The target is a DUF3892 domain-containing protein from Polyangiaceae.

Target sequence: MANYIGCVEHEDGRIKKLRVYESKEWKTKDRKTVVSEIDDSKTEYYTWYYNPKTEKYESGPQVNVVWVNRVAFLRTDRNNYAADNLGSLPPLDRCPF

Starting nanobody, numbered sequentially along the chain: QVQLQESGGGLVQAGGSLRLTCALSERINSDLILGWFRQPPGKEREFVASLIVSSGSTHYTDSVKGRFTISRDNAENTLYLQMNSLKTEDTAVYYCAALRLEDGSNFSWELYWGQGTQVTVSS

Backbone model:
Amino acid sequence: MANYIGCVEHEDGRIKKLRVYESKEWKTKDRKTVVSEIDDSKTEYYTWYYNPKTEKYESGPQVNVVWVNRVAFLRTDRNNYAADNLGSLPPLDRCPF
Amino acid sequence: QVQLQESGGGLVQAGGSLRLTCALSERINSDLILGWFRQPPGKEREFVASLIVSSGSTHYTDSVKGRFTISRDNAENTLYLQMNSLKTEDTAVYYCAALRLEDGSNFSWELYWGQGTQVTVSS
Repeated sequence: MANYIGCVEHEDGRIKKLRVYESKEWKTKDRKTVVSEIDDSKTEYYTWYYNPKTEKYESGPQVNVVWVNRVAFLRTDRNNYAADNLGSLPPLDRCPF
Repeated sequence: QVQLQESGGGLVQAGGSLRLTCALSERINSDLILGWFRQPPGKEREFVASLIVSSGSTHYTDSVKGRFTISRDNAENTLYLQMNSLKTEDTAVYYCAALRLEDGSNFSWELYWGQGTQVTVSS
């Protein structure tokens, strides 16, 4: 069953918490929980973003865990950069979910 | 198709209060997220507040927390925004919004907008 990430909270340039749609509910999960769900449990995560051209909230690319120097990063691409990148999701302090 | 109509805007001095009202054409049900957005002069529309109907949870942009309250009246099919301690930075066109989960193989939520109501906060 796929989960969706609609908002993220950063701390020190890294994702700390995520606002997730799971089992018909919006929940806040910490970074390590989402990493474990993707990497260990093979849970599918996608971004969830507002598309101003269609005026809809739509699913975005699949979120992957990328390991760089034994540190996990959340990315929608498969580049081995040591940074999280889920695109332009709103922060939790402006999250409608 | 959800139709939305805002009212209650106007001119108010800083420190004052206004209550915005949004009439919905359909019953408020659990598949909706209801919200208020605003468009300040020369800026893009921005999130203000939301209410997830299924859980009753509310969310606010940080600049309005403690000053604004979103609420609803299901019997009257009405969404409210109570705005207290208004600042000149709150001047904007305020829009009521409803977000409905679409059924189907592609997960998406249809977003419906009202026509807006002007709020002007003078110093």

Every gain, loss or lack of effect described here is estimated by computation rather than measured, and so is every structure.

The first step, S50M in the nanobody's CDR2, is computed to be strongly unfavorable. In the starting design, S50 rests against target P96 and hydrogen-bonds to its backbone. Methionine lacks the hydroxyl and needs much more room, which may be the trouble, though the variant cannot be placed reliably on the target. The starting design remains the parent.

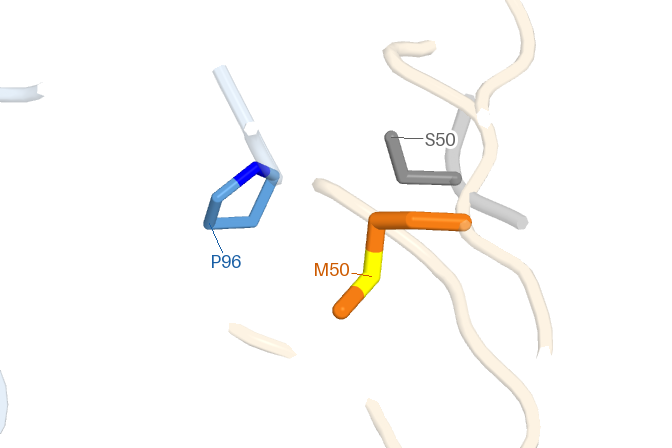
S50M beside target P96, with the old side chain in gray, the new one in orange and the target in blue. The close-ups each come from a single predicted structure, whose polar contacts are dashed; a bond that most other predictions lack is treated as absent in the text.

S50H, at the same position, is also computed to be strongly unfavorable, and again no dependable binding geometry emerges. Histidine can donate a hydrogen bond, so polarity alone seems insufficient. Its ring is probably too bulky to approach the backbone of target P96 as serine does.

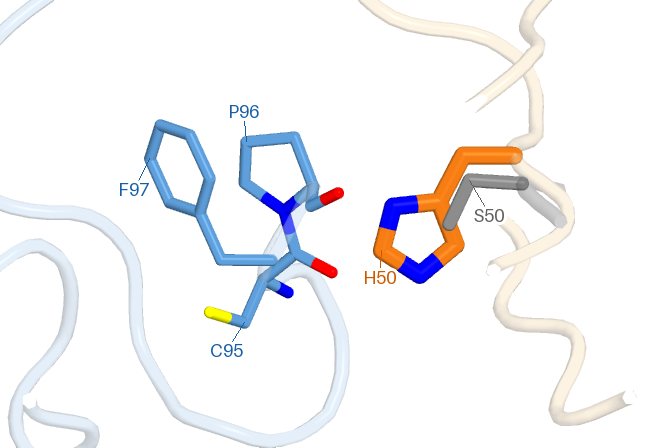
S50H with target C95, P96 and F97.

Combining I33P, L99F and F107Y gives a strongly unfavorable computed result. In the parent, I33 touches target F97, L99 lies against target Y57, and F107 meets the target's aromatic cluster of Y4, Y21 and W48. Proline could distort CDR1, and the larger side chains could crowd CDR3, but the variant has no trustworthy placement and the effects cannot be separated.

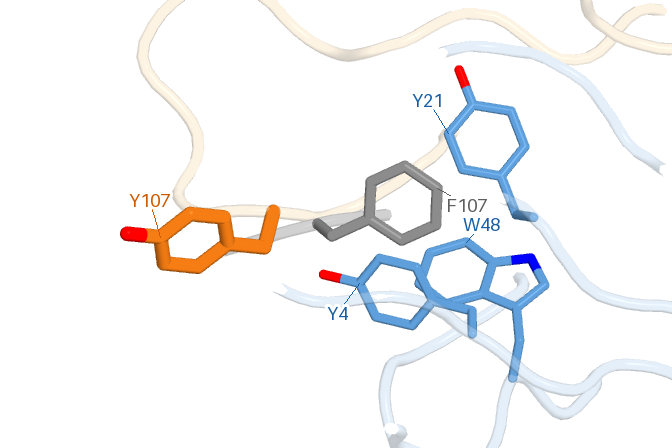
F107Y with target Y4, Y21 and W48.

The next step, L101S in CDR3, is computed to be favorable. L101 only grazes target Y21, and serine makes no persistent contact, while nearby binder L99 picks up target F97. Removing a poorly buried leucine may let the loop settle differently, although the contacts at 101 offer little explanation. This variant becomes the parent.

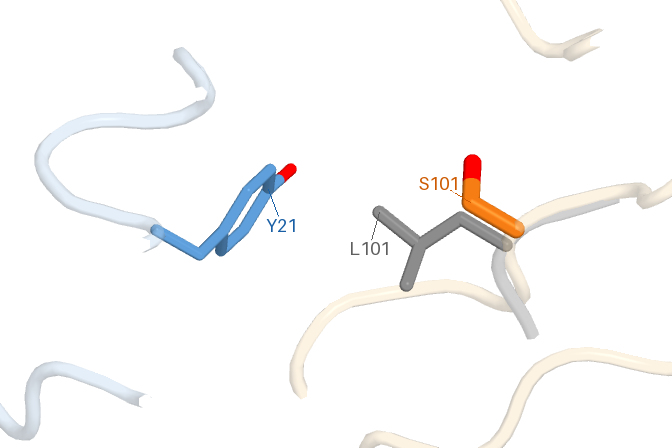
L101S near target Y21.

E110K and L111V together are computed to be favorable. E110 lay against target K56; the lysine keeps that contact and adds a salt bridge to target E55. V111 retains the leucine's contact with target Y50, also meets target E55 and Y57, and forms a main-chain hydrogen bond with E55. Elsewhere, binder E102 now rests on target K56, and binder W113 hydrogen-bonds to target Y50. Valine favors an extended backbone and may help CDR3 pair with this target strand, while lysine complements its glutamate. Either could account for the gain, and both are carried forward.

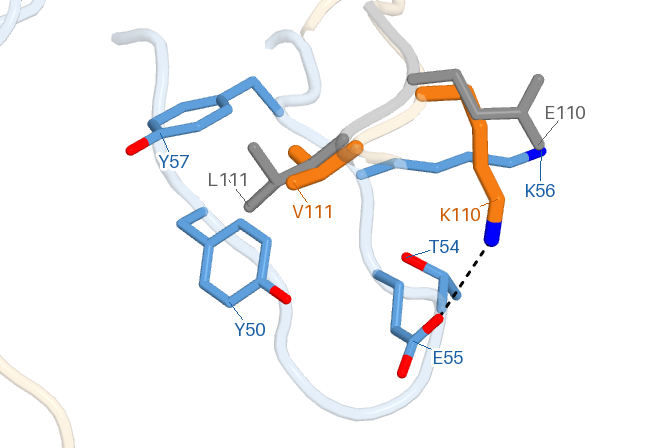
E110K and L111V along target Y50, T54, E55, K56 and Y57.

For L99W, E102K and W109Y, the computed effect is strongly unfavorable. W99 still touches target Y57 but trades target F97 for P96. Reversing the charge at 102 removes the salt bridge to target K56, and the lysine moves to target Y4, Y21 and W48, while binder F107 loses Y4. Y109 keeps the main-chain bond to target Y57 and the contact with W48, but gives up Y21. The lost ion pair and a rearranged loop are plausible causes, neither tested alone.

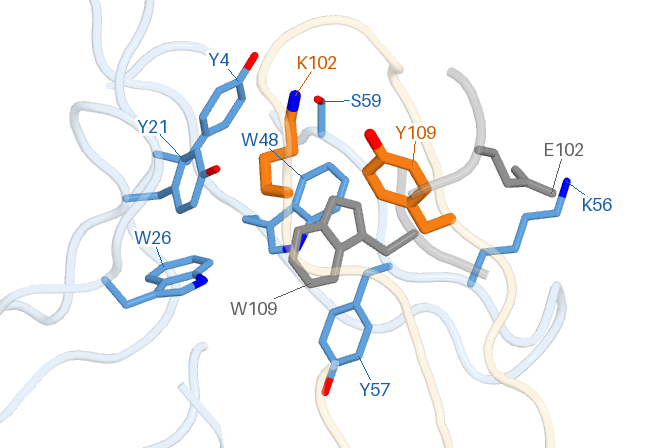
W109Y and E102K among target residues including Y4, Y21, W48, K56 and Y57.

The step with L99K, S108L and K110R is likewise computed to be strongly unfavorable, and it yields no convincing complex. The parent's L99 sits against target Y57 and F97, where burying a charge would probably be costly. S108 only brushes the target, and arginine could in principle preserve the bridge from K110 to target E55. That makes L99K the likeliest suspect, though an unproven one.

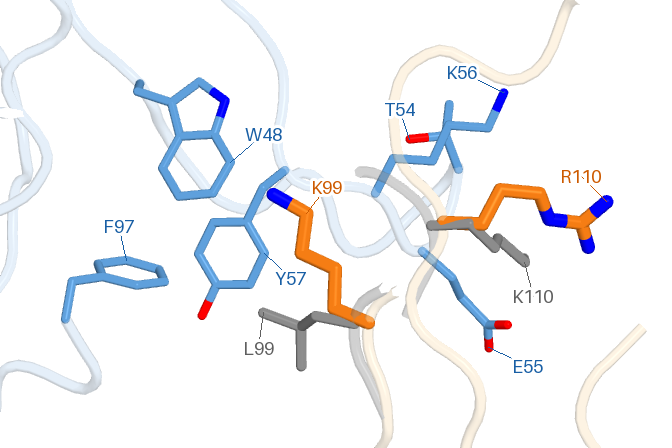
L99K and K110R, with the variant laid onto the parent's pose, near target W48, E55, K56, Y57 and F97.

Pairing S50P with F107V is computed to be strongly unfavorable. Proline removes the hydroxyl that bonds to target P96 and constrains the binder's backbone. Valine offers target Y4 and W48 less surface than F107, which in this parent also makes a main-chain bond to target S59. With the variant's position uncertain, either change could be responsible.

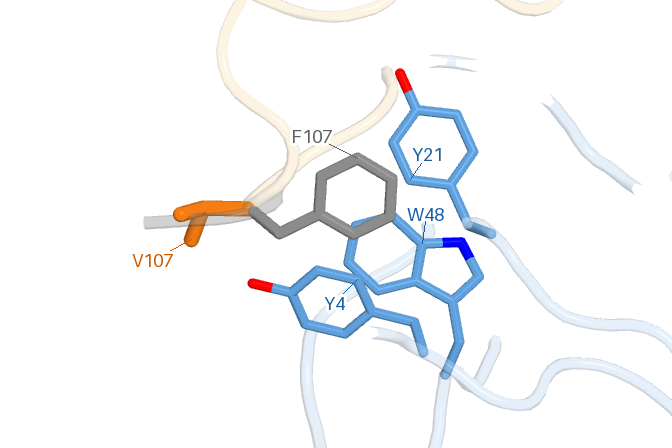
F107V with target Y4, Y21 and W48.

On its own, H59F in CDR2 is computed to be unfavorable. H59 contacts target P96 and F97 and hydrogen-bonds to the F97 backbone. Phenylalanine still lies against F97 but loses both the bond and P96, suggesting that the ring's polar nitrogens matter here.

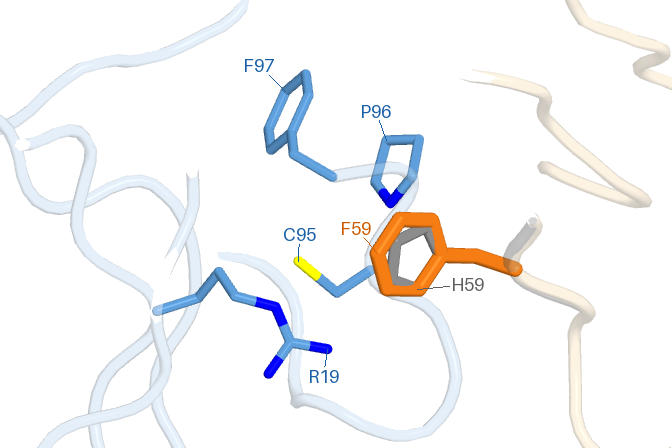
H59F with target R19, C95, P96 and F97.

The computed outcome of D103R with W109M is favorable. Neither aspartate nor arginine at 103 holds a lasting contact. M109 preserves the main-chain bond to target Y57 and the packing against target W48, while losing the tryptophan's contact with target Y21. A large ring therefore appears dispensable at 109, but the contacts do not explain the gain. Both changes enter the parent.

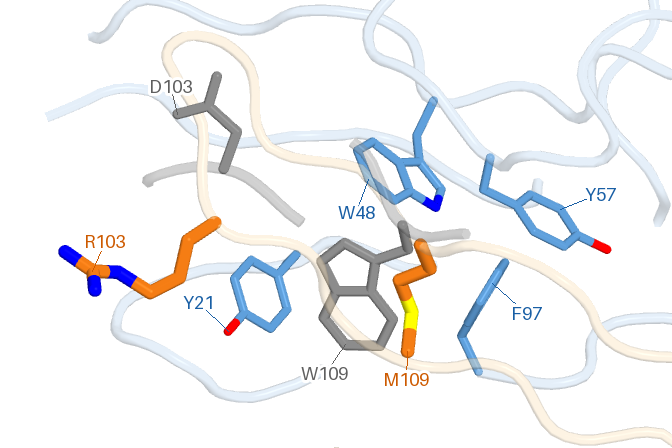
W109M and D103R with target Y21, W48, Y57 and F97.

Taken together, L99K, F107H and S108R are computed to be strongly unfavorable, and the nanobody docks differently. K99 leaves target Y57 and F97 to hydrogen-bond with the backbone of target L92 and C95. H107 abandons the aromatic cluster and merely skims target K17, while R108 brushes target T28 and K29. Making both 99 and 107 more polar probably removes hydrophobic packing that holds CDR3 in place.

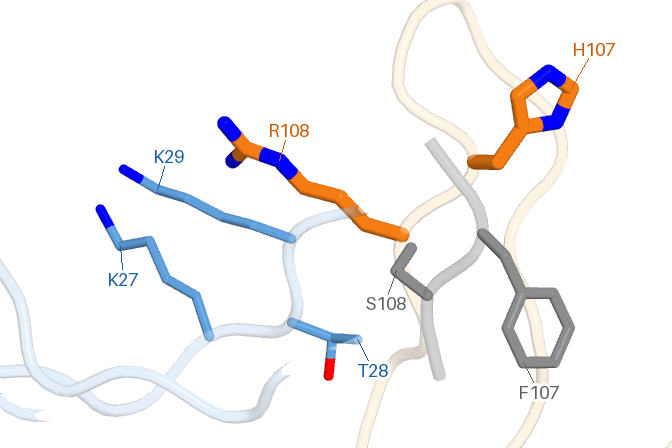
F107H and S108R, with the parent laid onto the new pose, near target K27, T28 and K29.

H59E is computed to be unfavorable. In the current parent, H59 hydrogen-bonds to target R19 as well as packing against target F97 and bonding to its backbone. Glutamate makes a salt bridge with R19 but lets go of F97. Binder I52 also loses F97, and the bonds from binder T61 and D62 to target D93 are reshuffled. As with phenylalanine, the replacement seems to do only part of histidine's job.

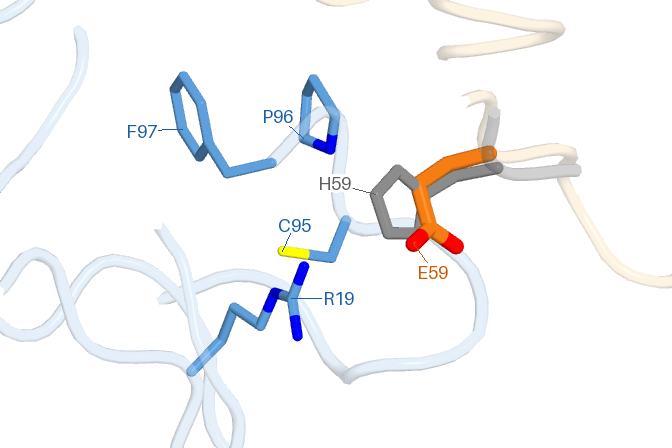
H59E with target R19, C95, P96 and F97.

A step combining S101L, N106S and F107L is computed to be favorable. The original leucine returns to 101 and again grazes target Y21, while S106 gives up the asparagine's faint contact with target S59. L107 keeps target Y21 and W48 but not Y4. Binder L99 gains target P96, and binder E102 stops packing against target K56 while keeping its salt bridge. No contact clearly explains the gain, and since serine was earlier preferred at 101, the reversion may simply be carried by its companions. All three changes pass into the parent.

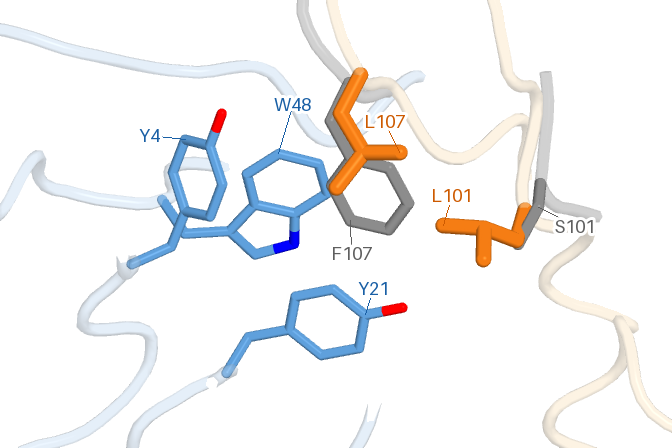
F107L and S101L with target Y4, Y21 and W48.

L107I is computed to be essentially neutral. Isoleucine keeps target Y21 and W48 and also reaches Y4, with no evident benefit. The cluster seems to accept either aliphatic shape, and the parent keeps leucine.

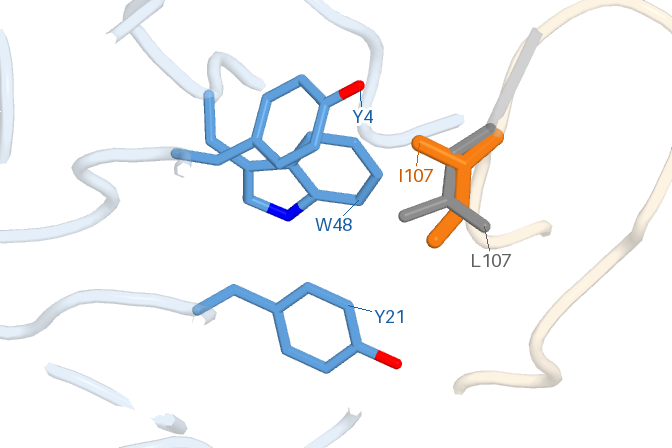
L107I with target Y4, Y21 and W48.

With I52L and L107E, the computed effect is unfavorable. L52 retains target F97 and adds target W26. E107 makes a main-chain bond to target S59 but no longer covers target Y21 and W48. Binder L99 loses target P96, while binder E102 regains packing against target K56. A carboxylate is a poor partner for the aromatic cluster, which is the likelier explanation, although I52L is not tested separately.

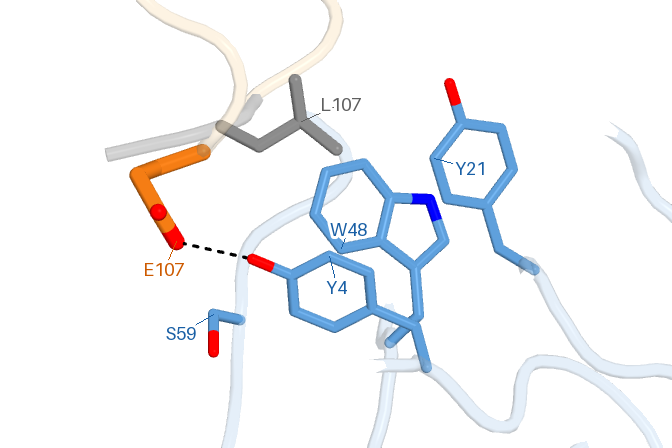
L107E with target Y4, Y21, W48 and S59.

S50L together with E102Q is computed to be strongly unfavorable. L50 still touches target P96 but loses the hydrogen bond, and Q102 reduces the salt bridge with target K56 to a hydrogen bond. Binder I33 and I52 lose target F97, and binder F47 loses target R94, although H59 and D62 find new contacts along the same target segment. This fits the idea that bulk at 50 displaces the target's tail, but the lost charge may contribute too.

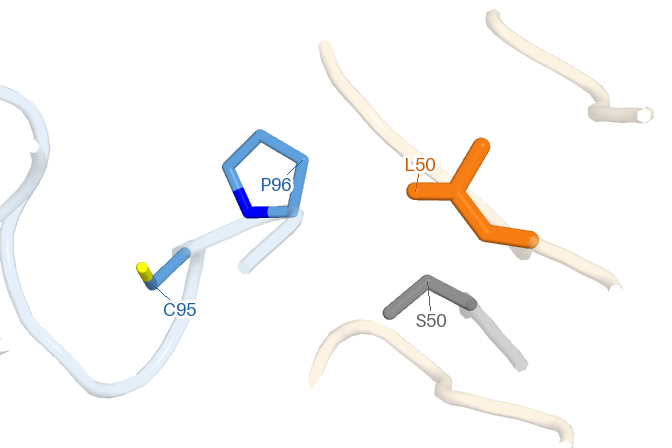
S50L with target C95 and P96.

The best design overall is the parent produced by S101L, N106S and F107L. It differs from the start by D103R, N106S, F107L, W109M, E110K and L111V, is computed to be far more favorable, and has a confidently predicted interface.

Final sequence: QVQLQESGGGLVQAGGSLRLTCALSERINSDLILGWFRQPPGKEREFVASLIVSSGSTHYTDSVKGRFTISRDNAENTLYLQMNSLKTEDTAVYYCAALRLERGSSLSMKVYWGQGTQVTVSS

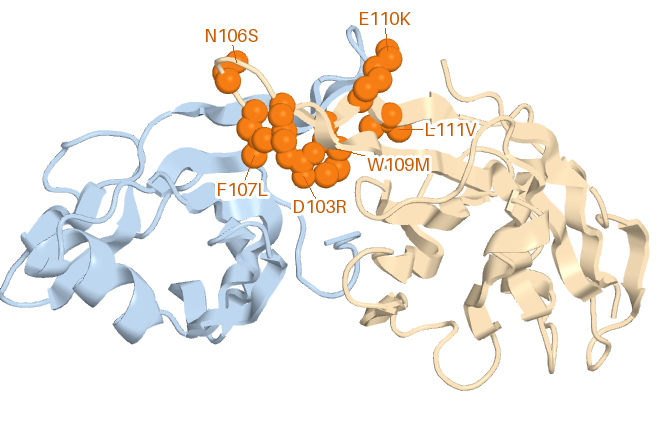
The whole final complex, with the target in pale blue, the binder in pale orange and side chains that differ from the start as orange spheres.

The predictions favor a binder that holds both the target's C-terminal tail and its strand from E55 to Y57. At the tail, binder F47 covers target R94 to P96, binder I33 and I52 meet target F97, and binder T61 and D62 bond to target D93. The preferred binder residues here are a small, hydrogen-bonding serine at 50 and a histidine at 59, which combines packing with polar bonds.

Along the strand, binder 109 and 111 pair with the target through their main chains. Methionine suffices at 109, lysine at 110 and valine at 111 are favored as a pair, and E102 complements target K56. Binder L99 links the two regions by touching target Y57, P96 and F97, while leucine or isoleucine at 107 covers target Y21 and W48.

The clearest things to avoid are bulk at binder 50 and replacements at 59 that lose the bond to the target's F97 backbone. On the weaker evidence of combined changes, the predictions also disfavor charged or larger residues at 99, polar or charged residues at 107, and loss of the negative charge at 102.